Student: The target is a bacterial bleomycin resistance protein: MKFHKLTPNLLVGDITASIDFYCNVLGFQQMMTVPETPPFDWAMLQHGEVMVMLQSRQSLGDELPELQALPGGGALLLYINVDDVDGLYAAVKDKMPVRKGLEETFYGMREFSVTDPDGFLLTFAQETRQT

The starting antibody Fv is: VH: QVQLLESGGKLVKPGGSLRLSCAASGFTVGYFPMIWIRQAPGKGLEWISYIGGSVGLTIYADSLMGRFTISRDNAKNSLYLQMNSLRTEDTAVYYCARRLPLLQRLLGGEDNSDHWGQGTLVTVSS VL: DIVMTQSPLSLPVTPGEPASISCRSSQSVGSSGGSNRLEWYLQKPGQSPQLLIYLASYRASGVPDRFSGSGSGTDFTLKISRVEAEDAGVYYCMQSRGGRYTFGGGTKVEIK

The predicted pose of the binder on its target:
């Protein structure tokens, strides 16, 4: 058996603010929302091969009352490989505070980090090319 | 294939007790919200109870006044309804159903619907 | 509990004609910032109910596009653009907010 894809579904407090962050700050494309007009229960966002889903806490609590008390954010860190980390950093740094600035790591990655509106930490990284 | 099969419906005298079973196949009962619904002869649908996936939060219709208890047995992949202090107005066909959360409806391909069993008849009569 | 009121109770329809069924809730069927937790079901004679519409307006898998749902807040409508013989049965709306479900009283659609 082989796993093929992982798509996180992030529980968010203000889904409109989250869509704005991922699309207008990070350059994700909004692929789908349910419903098509606000208030949204759910959204699917994509940037290249990376997909992220967002689910509204209000929608989840209305639908599945046993999950109303689940914490959001904070406990999940997403590590995302990109093909131009310097270009992304340049695009992001003027739009929001960067949590951790651009640096090279001992494990061969050039990376920086931001925090989304719910406290999910995102690290964007590119291999430092060594042939 | 998803299937739900209710059993245990029979004739019971007022004041009696009865346990209904709902055997599930094609899915794991503990991963989904499950509900009981009843329909008195010639009448509409009435929701009875809810049990949440995983944690198993239970919720009941106020009209039952604490007489019914929903439960599940994950080892047997089955849902149960314990009915006590039965009354003639409890005469109905009883259905179990699986609720499909929104995420599973959006990602589930061709089957994004709830699934209902065929029902089991409970008759409460002197 | 939220009370769901359907109208009409009975709806005779000529094949090929449109049909419209109303459902009104005693209070909103979604929390602030959430969408409407409103489903429509069809129960054909001798069968278990089957889901037609969820979230007020989304068709379940396999449901023909002649069925459409609309509305928000407390007022909801199911429309059938051209009724077919197989559409006969009793239609129920159901609210599903917070795990406490309430059905409407049903609308019997009869094909003339």
């Amino acid at each position: 058996m082989k796993f093929h894809k992982l798509t996180p579904n992030l529980l968010v407090g203000d889904i409109t603010a989250s869509i704005d962050f991922y699309c207008n700050v990070l350059g994700f494309q909004q692929m789908m929302t349910v419903p098509e007009t606000p208030p949204f229960d759910w959204a699917m966002l994509q940037h290249g091969e990376v997909m992220v889903m967002l689910q509204s806490r209000q929608s989840l609590g209305d639908e599945l009352p046993e999950l109303q008390a689940l914490p959001g954010g904070g406990a999940l860190l997403l590590y995302i490989n990109v093909d131009d980390v310097d270009g992304l950093y340049a695009a992001v740094k003027d739009k929001m505070p960067v949590r951790k600035g651009l640096e090279e790591t001992f494990y061969g990655m050039r990376e920086f980090s931001v925090t989304d509106p719910d406290g999910f930490l995102l690290t964007f990284a590119q291999e430092t090319r060594q042939t | 294939q998803v299937q739900l099969l209710e059993s245990g419906g029979k004739l019971v005298k007022p004041g009696g007790s009865l346990r209904l079973s709902c055997a599930a196949s094609g899915f794991t009962v503990g991963y989904f919200p499950m509900i009981w619904i009843r329909q008195a002869p010639g009448k509409g649908l009435e929701w009875i109870s809810y049990i949440g996936g995983s944690v198993g939060l239970t919720i009941y219709a106020d009209s039952l006044m604490g007489r019914f208890t929903i439960s599940r047995d994950n080892a047997k992949n089955s849902l149960y309804l314990q009915m006590n202090s039965l009354r003639t107005e409890d005469t109905a066909v009883y259905y179990c159903a699986r609720r499909l959360p929104l995420l599973q409806r959006l990602l589930g391909g061709e089957d994004n619907s709830d699934h209902w069993g065929q029902g089991t008849l409970v008759t409460v009569s002197s | 509990d939220i009370v769901m009121t359907q109208s009409p109770l009975s709806l005779p329809v000529t094949p090929g004609e449109p049909a419209s069924i109303s459902c009104r809730s005693s209070q909103s069927v979604g929390s602030s910032g959430g969408s409407n937790r409103l489903e429509w079901y069809l129960q054909k004679p001798g069968q278990s109910p089957q889901l037609l519409i969820y979230l007020a307006s989304y068709r379940a898998s396999g449901v023909p596009d002649r069925f459409s749902g609309s509305g928000s807040g407390t007022d909801f409508t199911l429309k059938i653009s051209r009724v077919e013989a197989e559409d006969a049965g009793v239609y129920y709306c159901m609210q599903s907010r917070g795990g406490r479900y309430t059905f409407g009283g049903g609308t019997k659609v009869e094909i003339k």

All structures and binding effects discussed here are predictions, not measurements.

With each chain numbered sequentially, H: marking heavy, L: light and no prefix the target, does the H:Gly53→Tyr/L:Arg97→Asn/L:Gly99→Arg candidate hold onto the target as well as the starting baseline?

Tutor: No, it is predicted to hold on far less well. In the baseline, the backbone of H:Gly53 in CDR-H2 hydrogen-bonds to Glu66, while both CDR-L3 residues graze Asp62. The candidate cannot be placed reliably, so its contacts are unknown. Large side chains may not fit where these glycines sit.

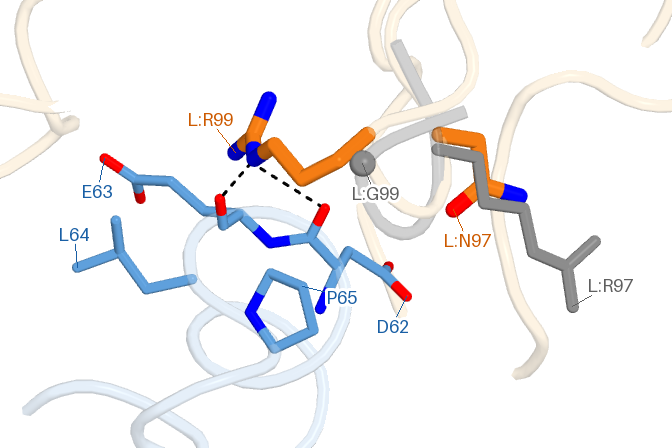
L:Gly99→Arg and L:Arg97→Asn near Asp62 and Pro65, with old side chains gray, new ones orange and target residues blue. These views use one predicted model apiece and draw its polar contacts as dashes; the text counts only contacts that most of the models share.

Student: Where does L:Ser31→Gln/L:Leu55→Ser/L:Gly98→Pro land relative to the baseline?

Tutor: Far below it in predicted binding. L:Ser31 and the backbone of L:Gly98 originally hydrogen-bond to Asp62 on a target helix, and L:Leu55 skims Val34 and Asp41. No trustworthy pose emerges, but a rigid proline or a longer glutamine could disturb those bonds.

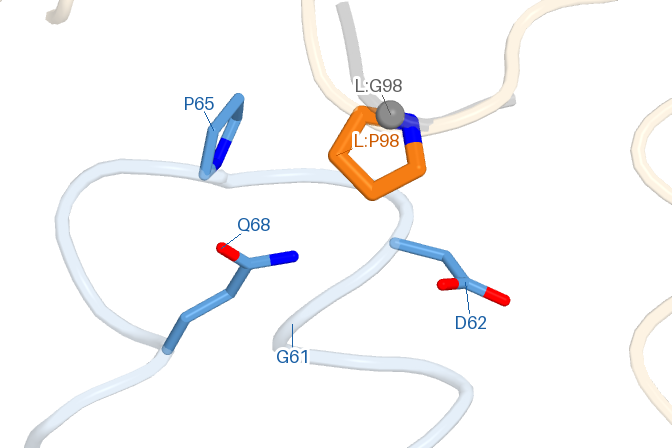
L:Gly98→Pro beside the target's Gly61, Asp62 and Pro65.

Student: Is H:Pro101→Asn/L:Ser35→Asn/L:Arg37→Gly tolerated without loss of affinity?

Tutor: No, predicted affinity falls sharply. In the baseline, H:Pro101 rests on Leu64, L:Ser35 hydrogen-bonds to Asp41, and L:Arg37 in CDR-L1 forms salt bridges with Asp41 and Glu63. The new arrangement is uncertain. Removing a positive charge between acidic residues is a plausible cost, though the other edits may contribute.

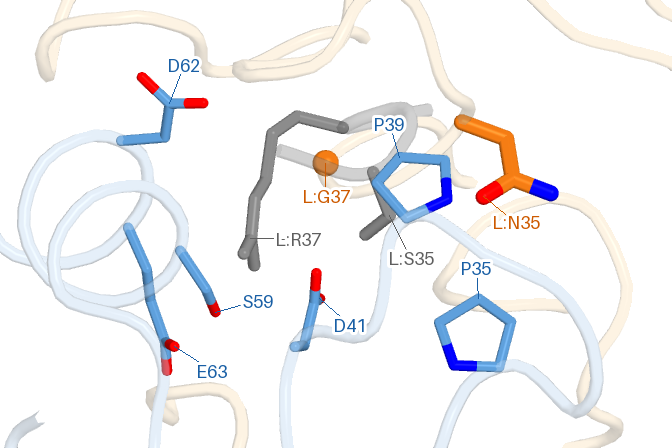
L:Ser35→Asn and L:Arg37→Gly laid onto the baseline pose, near Asp41, Ser59, Asp62 and Glu63.

Student: What would you expect H:Leu102→Ile/L:Ser31→Lys/L:Leu55→Phe to do to binding strength, if anything?

Tutor: Probably weaken it. H:Ile102 in CDR-H3 keeps the backbone hydrogen bond to Glu63 and leans on that residue instead of Asp41, while L:Phe55 settles against Val34. L:Lys31 lies against Pro39 and Gln58, giving up serine's hydrogen bonds to Asp62. That loss may outweigh the added packing.

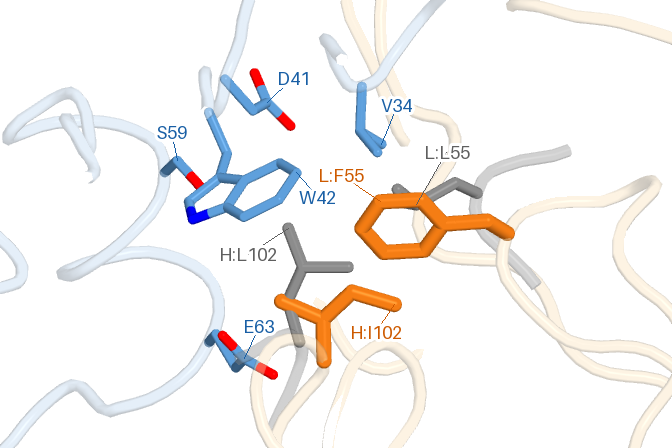
H:Leu102→Ile and L:Leu55→Phe with Val34, Asp41, Trp42 and Glu63.

Student: Does H:Pro33→Glu/H:Leu100→Phe/H:Leu106→Met strengthen or weaken the complex?

Tutor: It is predicted to weaken it. H:Glu33 in CDR-H1 loses proline's snug contact with Leu64 and brings negative charge near Glu63. H:Met106 keeps Val34 but leaves Trp42, and H:Phe100 stays peripheral. Hydrogen bonds appear elsewhere, but H:Tyr50 loses its own to Glu66. Poorer nonpolar contact and charge repulsion could both matter.

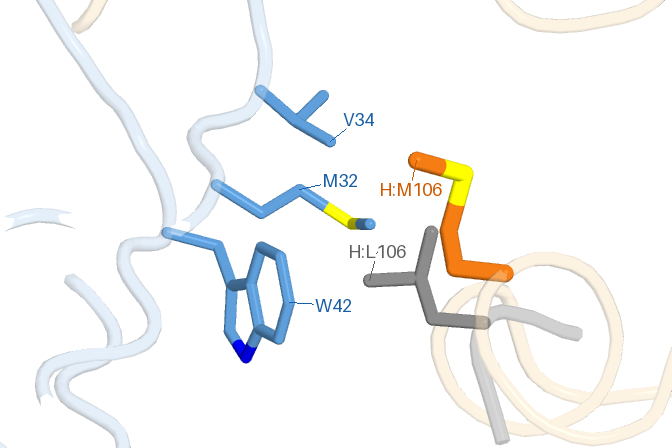
H:Leu106→Met among Met32, Val34 and Trp42.

Student: Does the H:Leu102→Phe/L:Gly98→Lys candidate still hold onto the target as well as before?

Tutor: Yes, and it is predicted to hold even better, so both edits enter the baseline. Where leucine lay against Asp41, H:Phe102 meets Val34, Trp42 and Glu63, retaining the backbone bond to Glu63. An aromatic ring plausibly suits the hydrophobic strand surface around Trp42, although neighboring CDR-H3 leucines give up contacts with Met53 and Val34. L:Lys98 keeps its backbone bond to Asp62 and adds packing there. Either edit could supply the gain.

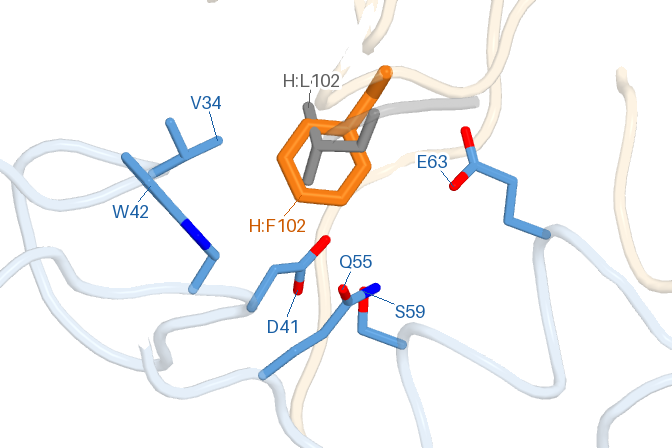
H:Leu102→Phe with Val34, Asp41, Trp42 and Glu63.

Student: Where does H:Leu57→Ser/H:Leu106→Phe/H:Leu107→Gly land relative to this baseline?

Tutor: Far below it, by prediction. H:Phe106 extends from Trp42 to Met32 and Val34, but H:Gly107 abandons Trp42 and H:Ser57 no longer covers Pro65 and Glu66. The salt bridge from L:Arg37 to Glu63 also goes. One larger ring apparently cannot make up for stripping away two leucines elsewhere.

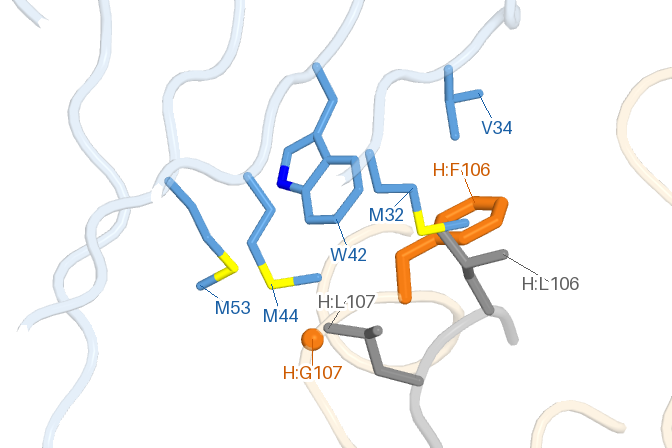
H:Leu106→Phe and H:Leu107→Gly near Met32, Val34, Trp42 and Met53.

Student: Is H:Leu100→Tyr/L:Gly99→Val tolerated without loss of affinity?

Tutor: Yes, with predicted affinity about unchanged, and neither edit is kept. H:Leu100 only brushes Glu63, and tyrosine finds no lasting contact. L:Val99 gains packing against Pro65, while the backbone bonds from L:Lys98 to Asp62 and L:Ser35 to Asp41 disappear. Gains and losses may cancel.

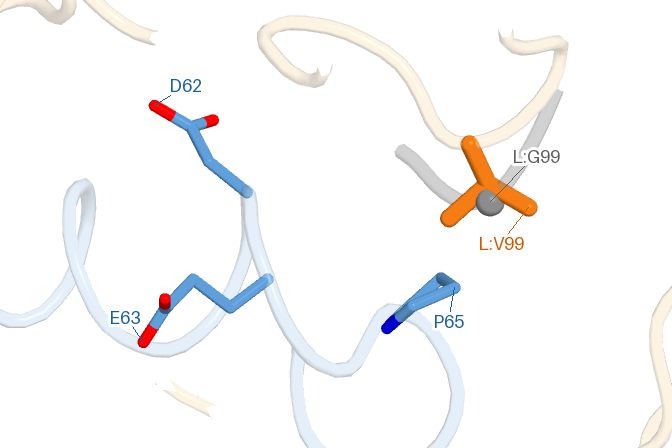
L:Gly99→Val next to Asp62, Glu63 and Pro65.

Student: What would you expect H:Leu57→Arg/L:Gly33→Phe/L:Leu55→His to do to binding?

Tutor: Probably weaken it greatly. H:Arg57 keeps leucine's contacts and adds a hydrogen bond to the Pro65 backbone. L:Phe33 presses against Pro39, Asp41, Ser56 and Gln58, which glycine merely grazed, and L:His55 loses a faint Val34 contact. Meanwhile H:Phe102 leaves Trp42 and Glu63, and H:Pro33 leaves Leu64. The local gains seem to come at the expense of packing elsewhere.

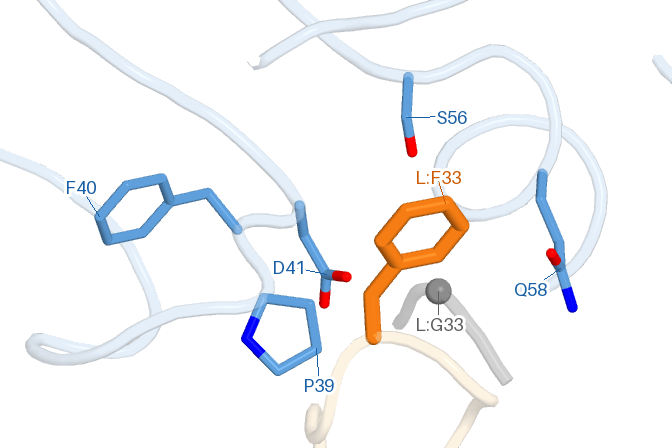
L:Gly33→Phe with Pro39, Asp41, Ser56 and Gln58.

Student: Does H:Leu57→Phe/L:Gly33→Ser/L:Gly34→Ile strengthen or weaken the complex?

Tutor: It strengthens the modelled complex, and all three edits join the baseline. The two CDR-L1 glycines scarcely reached the target. Now L:Ser33 meets Gln58, and L:Ile34 lies along the helix at Gln58, Ser59 and Asp62. H:Phe57 still covers Pro65 and Glu66, and H:Ile59 joins it on Pro65. L:Arg37 loses its Glu63 salt bridge, but the broader packing may more than repay that. No single edit can be credited.

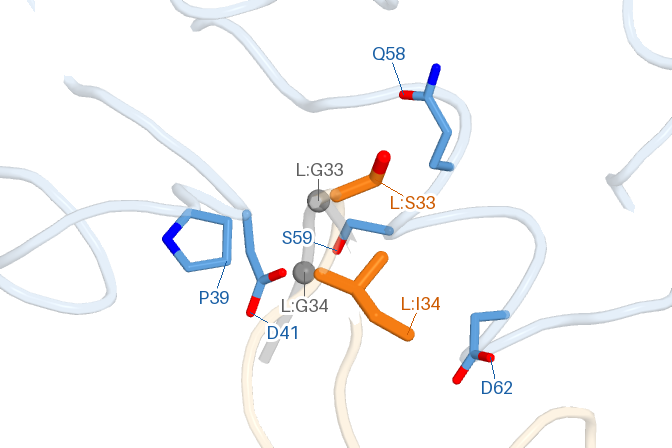
L:Gly33→Ser and L:Gly34→Ile beside Gln58, Ser59 and Asp62.

Student: Does the H:Gly53→Asn/L:Ser33→Lys/L:Gly99→Asp candidate hold on as well as that baseline?

Tutor: No, its predicted hold is much weaker. H:Asn53 lacks glycine's backbone bond to Glu66, and H:Tyr50 also lets go of Glu66. L:Lys33 trades Gln58 for a glancing contact with Pro39, and L:Asp99 just brushes Pro65. Disruption around Glu66 is a likely cause, and extra negative charge near this acidic surface may add to it.

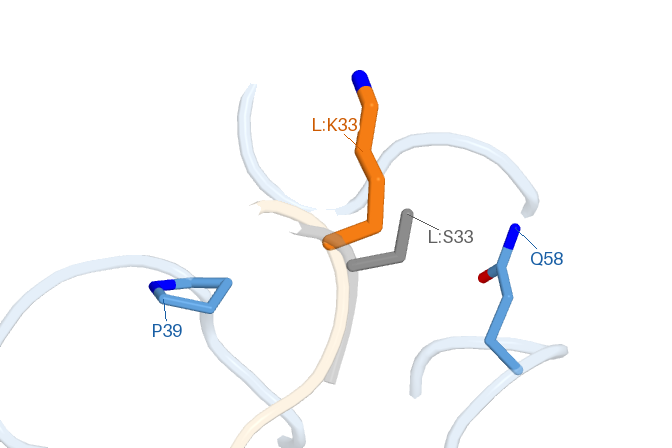
L:Ser33→Lys with Pro39 and Gln58.

Student: Where does H:Ser54→Asn/L:Arg97→Asn/L:Lys98→Arg land relative to the baseline?

Tutor: Far below it in computed binding. L:Arg97 forms a salt bridge with Asp62 in this baseline, which asparagine cannot do, although L:Arg98 supplies a replacement. H:Asn54 loses a slight contact with Glu66. Those changes alone explain the large drop poorly. Lost packing elsewhere, including H:Pro33 on Leu64 and H:Leu107 on Trp42, may contribute.

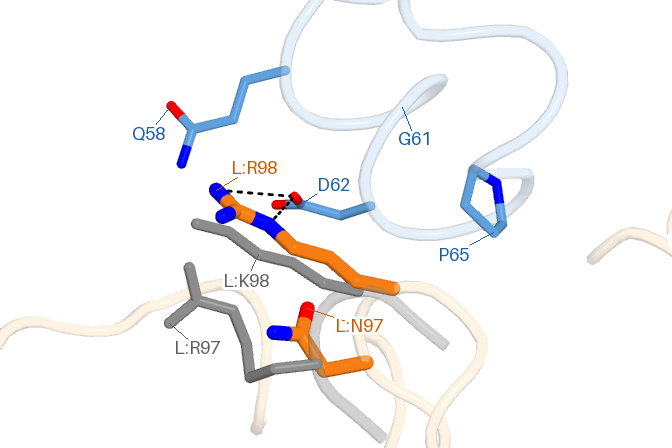
L:Lys98→Arg and L:Arg97→Asn near Gln58, Asp62 and Pro65.

Student: Is L:Ser33→Gly/L:Tyr58→Phe tolerated without loss of affinity?

Tutor: No, predicted affinity drops. L:Gly33 exchanges packing on Gln58 for a backbone hydrogen bond to Ser56, and neighboring L:Ile34 slips off Ser59. In CDR-L2, L:Phe58 keeps Val34 but loses Pro35. Each edit removes little, yet together they appear to thin the interface.

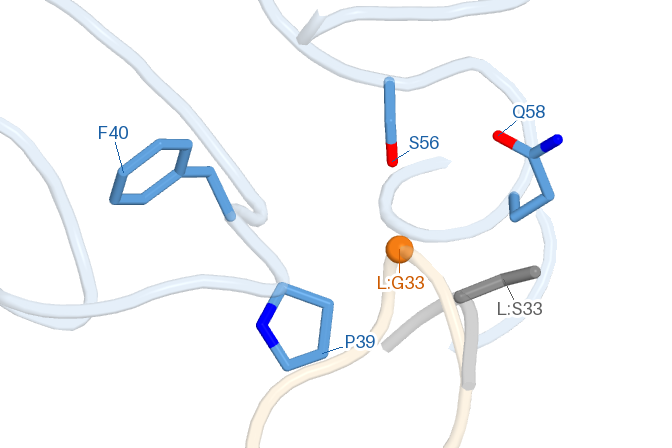
L:Ser33→Gly near Pro39, Phe40, Ser56 and Gln58.

Student: What would you expect H:Tyr50→Asn/L:Ser33→Asp/L:Leu55→Ala to do to binding strength?

Tutor: Probably reduce it greatly. H:Tyr50 lies against Pro65 and hydrogen-bonds to Glu66, whereas the shorter asparagine holds neither. L:Asp33 moves from Gln58 to Pro39, and L:Ala55 remains marginal. The binder shifts, with H:Gly53 and H:Phe57 also losing Glu66. This suggests that the tyrosine helps anchor the target loop, though its edit is not isolated.

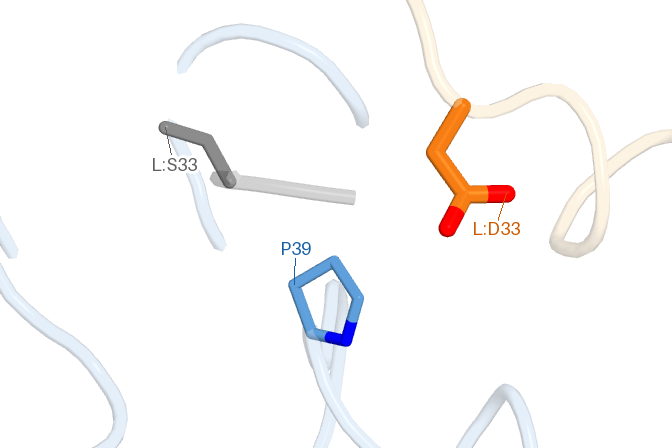
L:Ser33→Asp beside Pro39, with the baseline binder laid onto the new pose.

Student: Which design is best overall?

Tutor: The one carrying H:Leu57→Phe/H:Leu102→Phe/L:Gly33→Ser/L:Gly34→Ile/L:Gly98→Lys. It is predicted to bind far better than the start, with moderate confidence in its modelled interface.

Its sequence is: VH: QVQLLESGGKLVKPGGSLRLSCAASGFTVGYFPMIWIRQAPGKGLEWISYIGGSVGFTIYADSLMGRFTISRDNAKNSLYLQMNSLRTEDTAVYYCARRLPFLQRLLGGEDNSDHWGQGTLVTVSS VL: DIVMTQSPLSLPVTPGEPASISCRSSQSVGSSSISNRLEWYLQKPGQSPQLLIYLASYRASGVPDRFSGSGSGTDFTLKISRVEAEDAGVYYCMQSRKGRYTFGGGTKVEIK

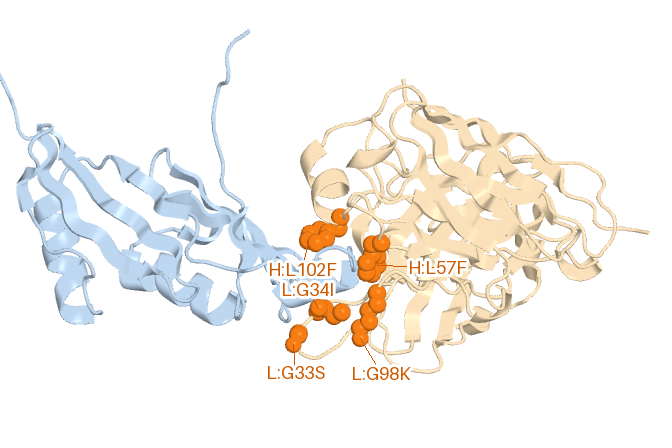
The whole final complex, with the target pale blue, the binder pale orange and side chains that differ from the start as orange spheres.

Student: What does this target want from a binder?

Tutor: The predictions favor hydrophobic cover over Val34 and Trp42: an aromatic ring at H:102 touching both, leucines at H:103, H:106 and H:107 around Trp42, and L:Tyr58 on Val34 and Pro35. Along the loop from Leu64 to Glu66, they favor prolines at H:33 and H:101, a large nonpolar side chain at H:57, and hydrogen bonds from H:Tyr50 and the H:Gly53 backbone.

For the acidic Asp41 and Asp62, they favor arginines at L:37 and L:97, with hydrogen bonds from L:Ser35 and the L:Lys98 backbone. A small serine at L:33 beside isoleucine at L:34 fits the helix near Gln58.

Because the edits come in groups, advice on any one position is an inference. Still, the predictions argue against enlarging H:Gly53, shrinking the hydrophobic anchors, removing those arginines, adding acidic residues at the interface, or gaining new contacts at the cost of those on Trp42, Leu64 and Glu66.